The binder covered a broad face of a bacterial AraC effector-binding domain-containing protein, where helices, strands and loops presented aromatic and aliphatic side chains among scattered charges. An 84-residue minibinder, it met this surface mainly through three strands and the loop joining the first two.

Target sequence: MMKYELRELPSFSVIGLEQELTEQKSTNLERCLSFWPTFNRQLKSNGLSQQNAAWTKFAFMKRREARLIYYCAVPFTSKVPANFVLEEIPACKYLVVEHRGAMAHIYSTYADIYQGLIPKLGLSLEQTNFLHFEKYDEKFHWNRESSVIEIWVPLKA

Starting binder: SVFEMLDRIKKEAPEYSDIFLHVKILPDPNADEPADKLILIFILIFKKKKGKTAYVVFEAVVRKFDDKEEDKVVNELLKEIKKH

In silico complex, binder last:
């Protein structure tokens, strides 16, 4: 069984950009391929670039009725730039799992979470509109075996 | 669209009260340049009217997402769903 932790968090806010994925013809692969570079440029132009040793980025998906929306985000500190959105990560009990290794292998980690840990431990998701968030920091490297990111899954109490 | 596909899938698996799709896009969050491909992770949630929730996780790697690639992904997804 993979290693995991159960942790509680208070709610906290993040700011970022959103990308709607649900309109097949209007959702363009080129926009998806460019989403993180675009966000990173917007961070820089708004004086929010985290080019220091202690950086944090979040990625998550929310479903809002018929819409699937992808978010790239950073922690909220004091202001929300004009074209950014403010989103809340809920206060919750979380299943916390590390993905260790290159991002090309992350499928196995997600399969182990949803098809392994959650059913074996009898866990219930808090909701289906927001399944998890990923937390990236200085331990992350796209294609290295030493890379670490965290996957946080909200659970029912 | 993805939701039209999900309505079709629901007709083929009437034992589920609902089927939800979640899509993960995996570009490098530190990238300064567009990626040459995306890793898409589909997480399907199957709720039964009187039962446990089941999950299916499916991966697709796409370089070009047009009508042909969409049909391919949809067919692979339907294949995975029918295993349940």
């Amino acid at each position: 069984m993979m290693k995991y932790e159960l942790r509680e968090l208070p709610s906290f806010s993040v700011i970022g950009l959103e990308q709607e994925l649900t309109e097949q013809k209007s959702t363009n692969l080129e926009r998806c391929l460019s989403f993180w570079p675009t966000f990173n440029r917007q961070l820089k132009s708004n004086g929010l670039s985290q080019q220091n040793a202690a950086w944090t980025k979040f990625a998550f998906m929310k479903r809002r009725e018929a819409r699937l929306i992808y978010y790239c985000a950073v922690p909220f500190t004091s202001k929300v730039p004009a074209n950014f959105v403010l989103e809340e990560i809920p206060a919750c009990k979380y299943l916390v799992v590390e993905h260790r290794g290159a991002m090309a292998h992350i499928y196995s980690t997600y399969a182990d979470i949803y098809q392994g840990l959650i059913p074996k431990l009898g866990l219930s998701l808090e909701q289906t509109n927001f399944l998890h968030f990923e937390k990236y920091d200085e331990k992350f490297h796209w294609n290295r075996e030493s890379s670490v990111i965290e996957i946080w899954v909200p659970l029912k109490a | 669209s993805v939701f039209e596909m999900l309505d079709r899938i629901k007709k083929e698996a009437p034992e589920y009260s609902d089927i939800f799709l979640h899509v993960k896009i995996l570009p490098d969050p530190n990238a300064d340049e567009p990626a040459d491909k995306l890793i898409l992770i589909f997480i399907l949630i199957f709720k039964k009217k009187k039962g446990k929730t089941a999950y299916v996780v499916f991966e697709a790697v796409v370089r070009k997402f047009d009508d042909k690639e969409e049909d391919k992904v949809v067919n692979e997804l339907l294949k995975e769903i029918k295993k349940h």

All structures and binding effects described here were computed, not measured. Each variant was made from the best design so far, called the reference, and compared with it. Edits always refer to binder residues.

## Variant 1: A31N+D32W

A31N+D32W left predicted affinity about the same. In the binder's loop, N31 kept the backbone hydrogen bond to target N40 but lost packing on P37. Where D32 had only grazed the target, W32 lay against its N40, R41 and K44. The added contact brought no net benefit, and the starting design remained the reference.

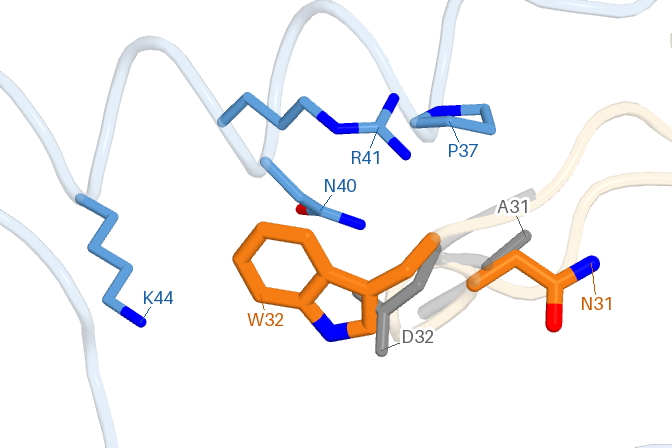
A31N+D32W beside target P37, N40, R41 and K44, with old side chains gray, new ones orange and target residues blue. Only one of the repeated predictions is pictured each time, with dashes for its possible hydrogen bonds; the text goes by what most predictions agree on, which may be fewer bonds.

## Variant 2: E59I+E70S

E59I+E70S was predicted to destabilize the complex. Position 59, on the third strand, rested on target Y107 before and after, while position 70, in the second helix, made no lasting target contact. Removing two charges may have disturbed the binder itself, but neither edit was tested alone.

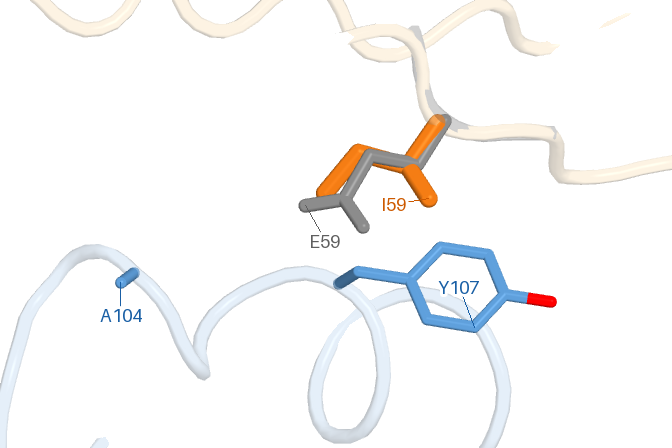
E59I near target A104 and Y107.

## Variant 3: F3L

F3L scored level with the reference. Leucine in the first helix touched target T22 and A66 just as phenylalanine had, suggesting that this contact did not require an aromatic ring.

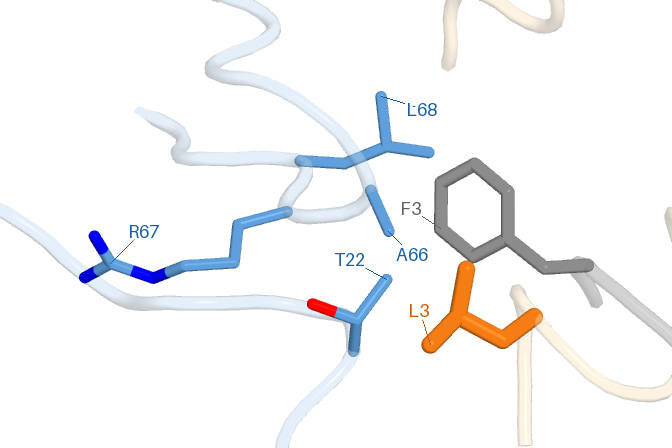
F3L with target T22, A66, R67 and L68.

## Variant 4: H22Y+P27S

H22Y+P27S was predicted to boost binding and became the reference. On the first strand, Y22 retained histidine's contacts with target M61 and L131 and added packing and a hydrogen bond with target H132. In the loop, S27 stayed against target W36, as proline had. Tyrosine's longer reach offered a plausible explanation, although the two edits' contributions could not be separated.

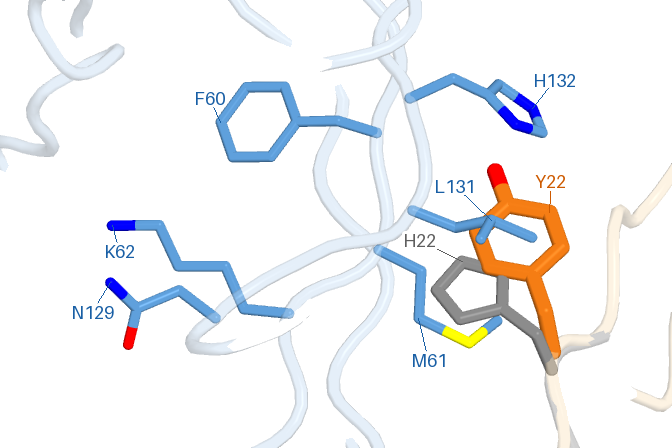
H22Y among target residues including M61, L131 and H132.

## Variant 5: F20E

Predicted affinity was higher with F20E, which was carried forward. The first-strand phenylalanine had leaned on target R63 and Q127, whereas glutamate held no consistent contact, and binder Y22 also lost its bond to target H132. These contacts did not explain the gain, though an acid may suit the polar surroundings of an arginine better than a hydrophobic ring does.

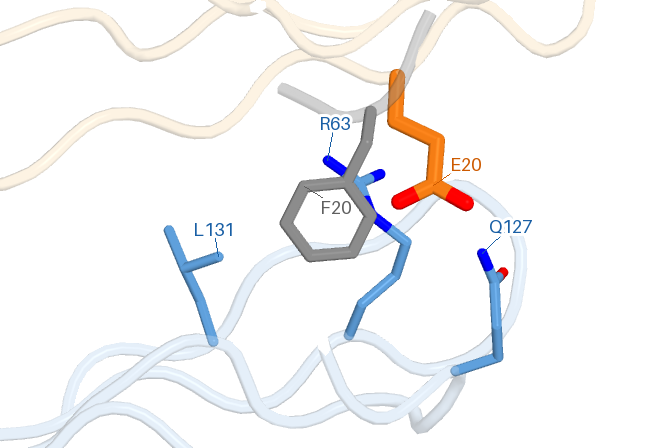
F20E near target R63, Q127 and L131.

## Variant 6: V56A

V56A was computed to be strongly unfavorable. The third-strand valine had only brushed target Q115, yet without it the binder could not be placed reliably. Valine favors strands, so it may have supported the fold that presented neighboring residues to the target.

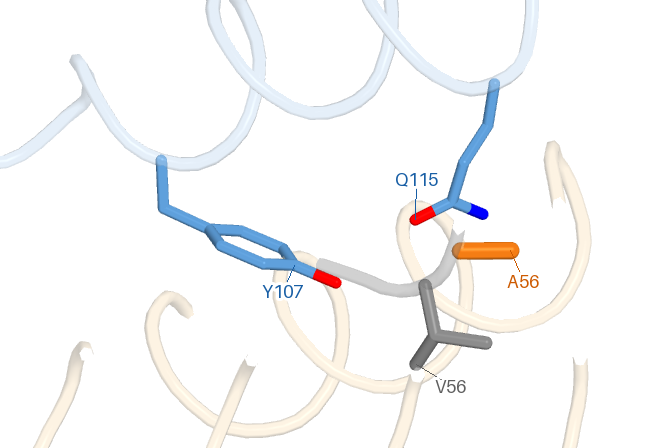
V56A laid onto the reference pose, near target Y107 and Q115.

## Variant 7: Y55V

With Y55V, predicted binding was essentially unchanged. Tyrosine on the third strand had spanned target Y114, I118 and L125, while valine reached only Y114. The outer contacts apparently added little, but the reference kept its tyrosine.

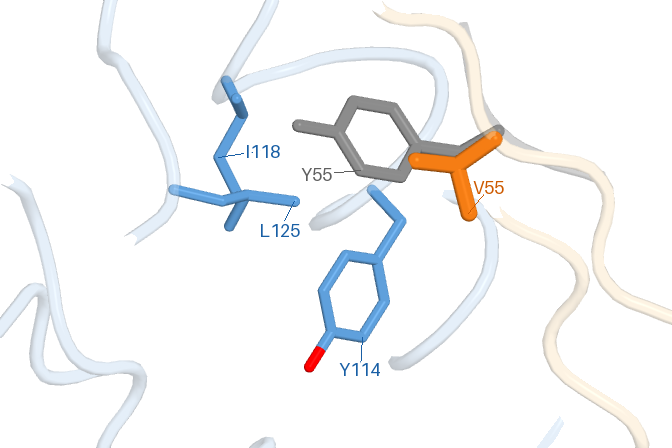
Y55V facing target Y114, I118 and L125.

## Variant 8: V56E

V56E scored far below the reference. No dependable binding arrangement emerged, despite valine's marginal contact with target Q115. Since a small residue and a charged one both fared badly, the binder's own structure probably needed a branched hydrophobic side chain here.

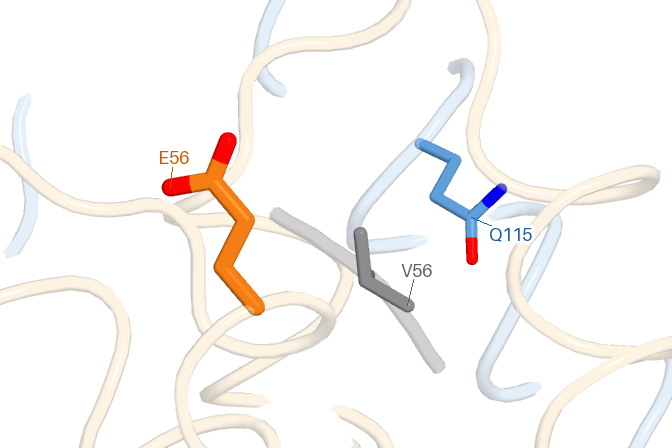
V56E superimposed on the reference pose, beside target Q115.

## Variant 9: Y22I

Y22I was predicted to diminish binding sharply. Tyrosine had nestled against target M61, L68 and L131, and with isoleucine the binder's placement became uncertain. Both histidine and tyrosine had been accommodated, which suggested that this patch preferred a flat ring to a branched aliphatic group.

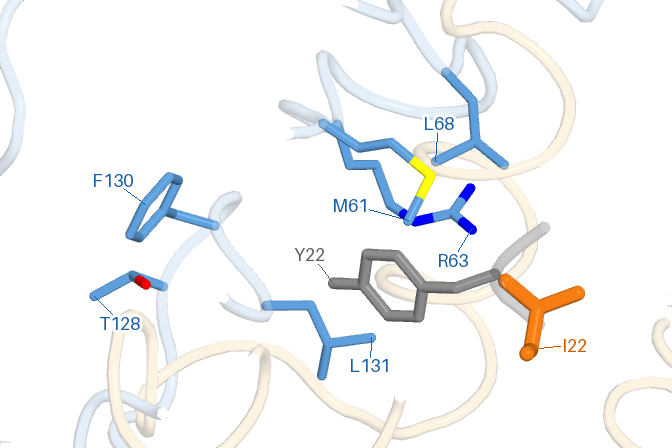
Y22I laid onto the reference pose, near target M61, R63, L68 and L131.

## Variant 10: D66G

Predicted affinity was much lower for D66G. The loop aspartate had scarcely met target S26, so direct contact could not explain why the variant lacked a convincing pose. Glycine may have loosened the loop or removed an interaction that steadied the start of the second helix.

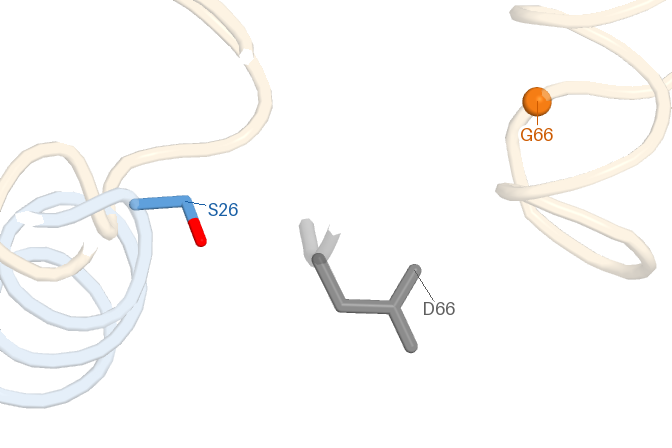
D66G overlaid on the reference pose, next to target S26.

## Variant 11: Y55S

Y55S was computed to be neutral. Like valine, serine kept contact with target Y114 while giving up I118 and L125. Tolerance of even a small polar residue reinforced the inference that bulk mattered little here.

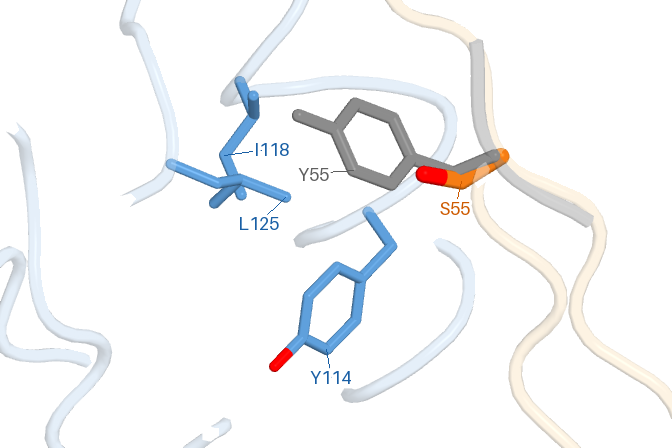
Y55S with target Y114, I118 and L125.

## Variant 12: D28A+L38A

D28A+L38A neither raised nor lowered predicted affinity appreciably. In the loop, A28 still touched target F140 and W142. On the second strand, A38 retained target L29 and L33 but lost E30. Binder I25 and N30 also lost hydrogen bonds to the target, yet the pair of shorter side chains was tolerated, perhaps because most of their partners stayed within reach.

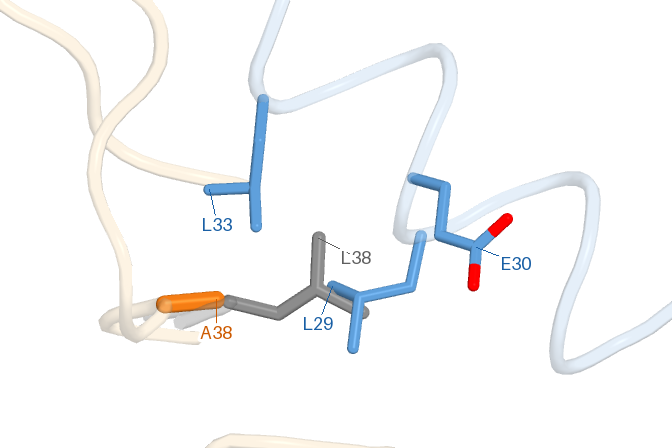
L38A beside target L29, E30 and L33.

## Variant 13: V23L+I41V

V23L+I41V was predicted to destabilize the complex severely. First-strand V23 had contacted target L21, and second-strand I41 had sat against target Y107 and Y110. The variant had no trustworthy pose. Leucine may have crowded the interface, or valine may have left a gap, but neither edit could be singled out.

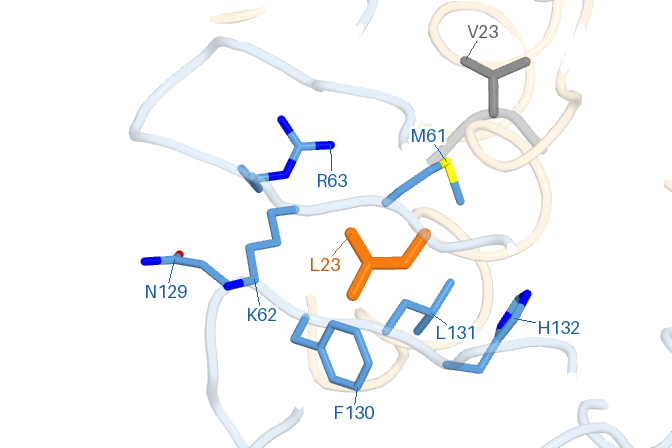
V23L laid onto the reference pose, near target M61, R63, L131 and H132.

## Variant 14: N30Y+E70P

N30Y+E70P scored below the reference. Loop residue N30 had touched target W55 and hydrogen-bonded to K57. Tyrosine spread over target W55, K57, Y136 and F140 and bonded to the target backbone. Position 70 remained off the interface, but proline tends to disrupt helices and may have outweighed the added contacts. The paired edits left the cause unresolved.

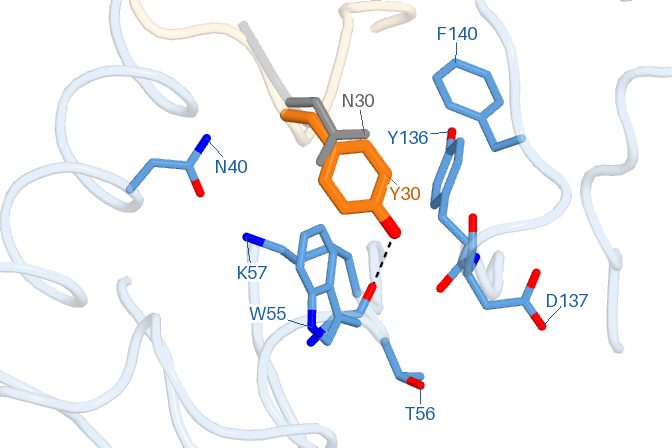
N30Y among target W55, K57, Y136, D137 and F140.

## Variant 15: K24T

K24T was predicted to stabilize the complex and joined the reference. This first-strand position exchanged a salt bridge with target E134 for a hydrogen bond to target H132. Nearby, binder Y22 gained a bond to target Q127, and binder V23 settled against target M61. Threonine favors strands and is cheaper to bury than lysine, which may have more than repaid the lost charge pair.

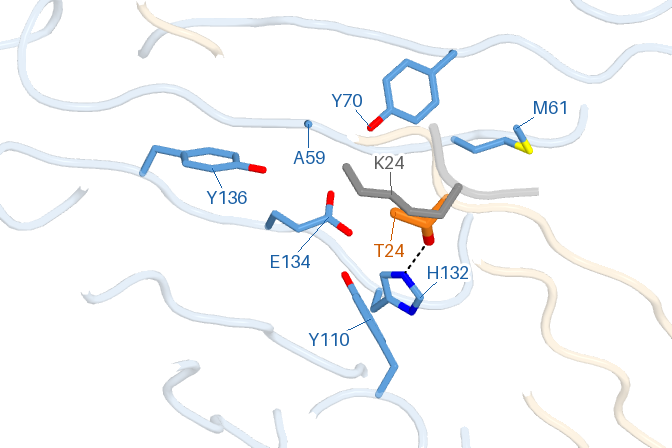
K24T with target M61, Y70, H132 and E134.

## Variant 16: N30E

N30E made no clear difference to predicted binding. Glutamate replaced the loop's hydrogen bond to target K57 with a salt bridge and added contact with target W55 and F140. The cost of drawing water away from the charges may have offset these gains.

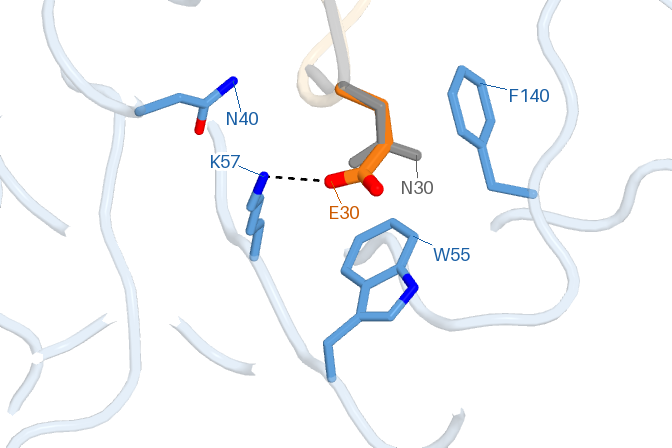
N30E near target N40, W55, K57 and F140.

## Variant 17: E33Y

E33Y scored about the same as the reference. Both side chains merely skimmed target P37 from the loop, so the ring apparently found no useful surface to cover.

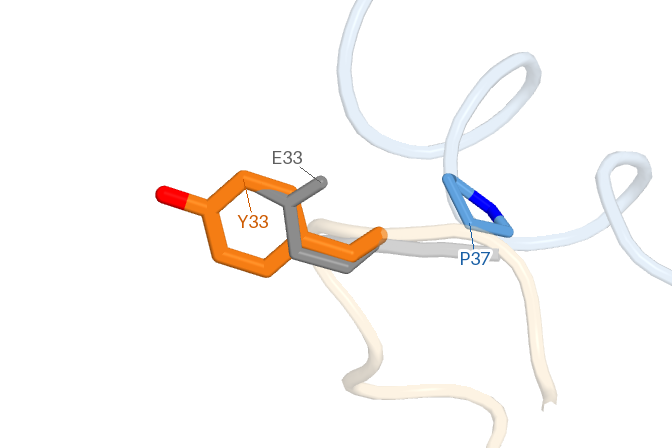
E33Y beside target P37.

## The final design

The best design carried F20E+H22Y+K24T+P27S, and its predicted affinity was far higher than that of the start.

Final binder: SVFEMLDRIKKEAPEYSDIELYVTILSDPNADEPADKLILIFILIFKKKKGKTAYVVFEAVVRKFDDKEEDKVVNELLKEIKKH

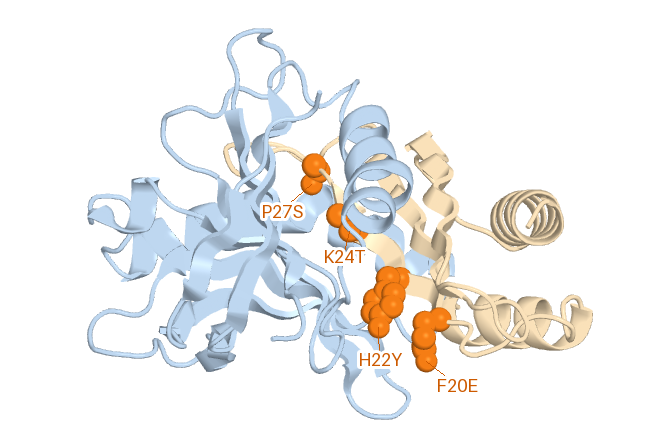
The final complex, with the target pale blue, the binder pale orange and side chains that differ from the start as orange spheres.

In the confidently modelled interface, hydrophobic strand residues supplied much of the packing. Binder V23 met target M61, I25 met target C32 and Y70, and binder I41, I43 and V57 covered target Y107, Y110 and Y114. In the loop, binder P29 lay against target W36, Y136 and F140. Most of these binder positions were never varied, so their importance was inferred from contacts.

Along the first strand, the predictions favored an acid at 20, which in the final model formed a salt bridge with target R63, a ring at 22 against target L131, and a small, neutral hydrogen-bonding residue at 24 facing target H132. Tyrosine at 22 and serine at 27 were favored only as a tested pair. Binder positions 3, 30, 33 and 55 tolerated single edits without benefit. The predictions argued against isoleucine at 22, the pairs V23L+I41V, E59I+E70S and N30Y+E70P, and the tested replacements of V56 and D66, two residues that hardly touched the target but may have held the binder in shape.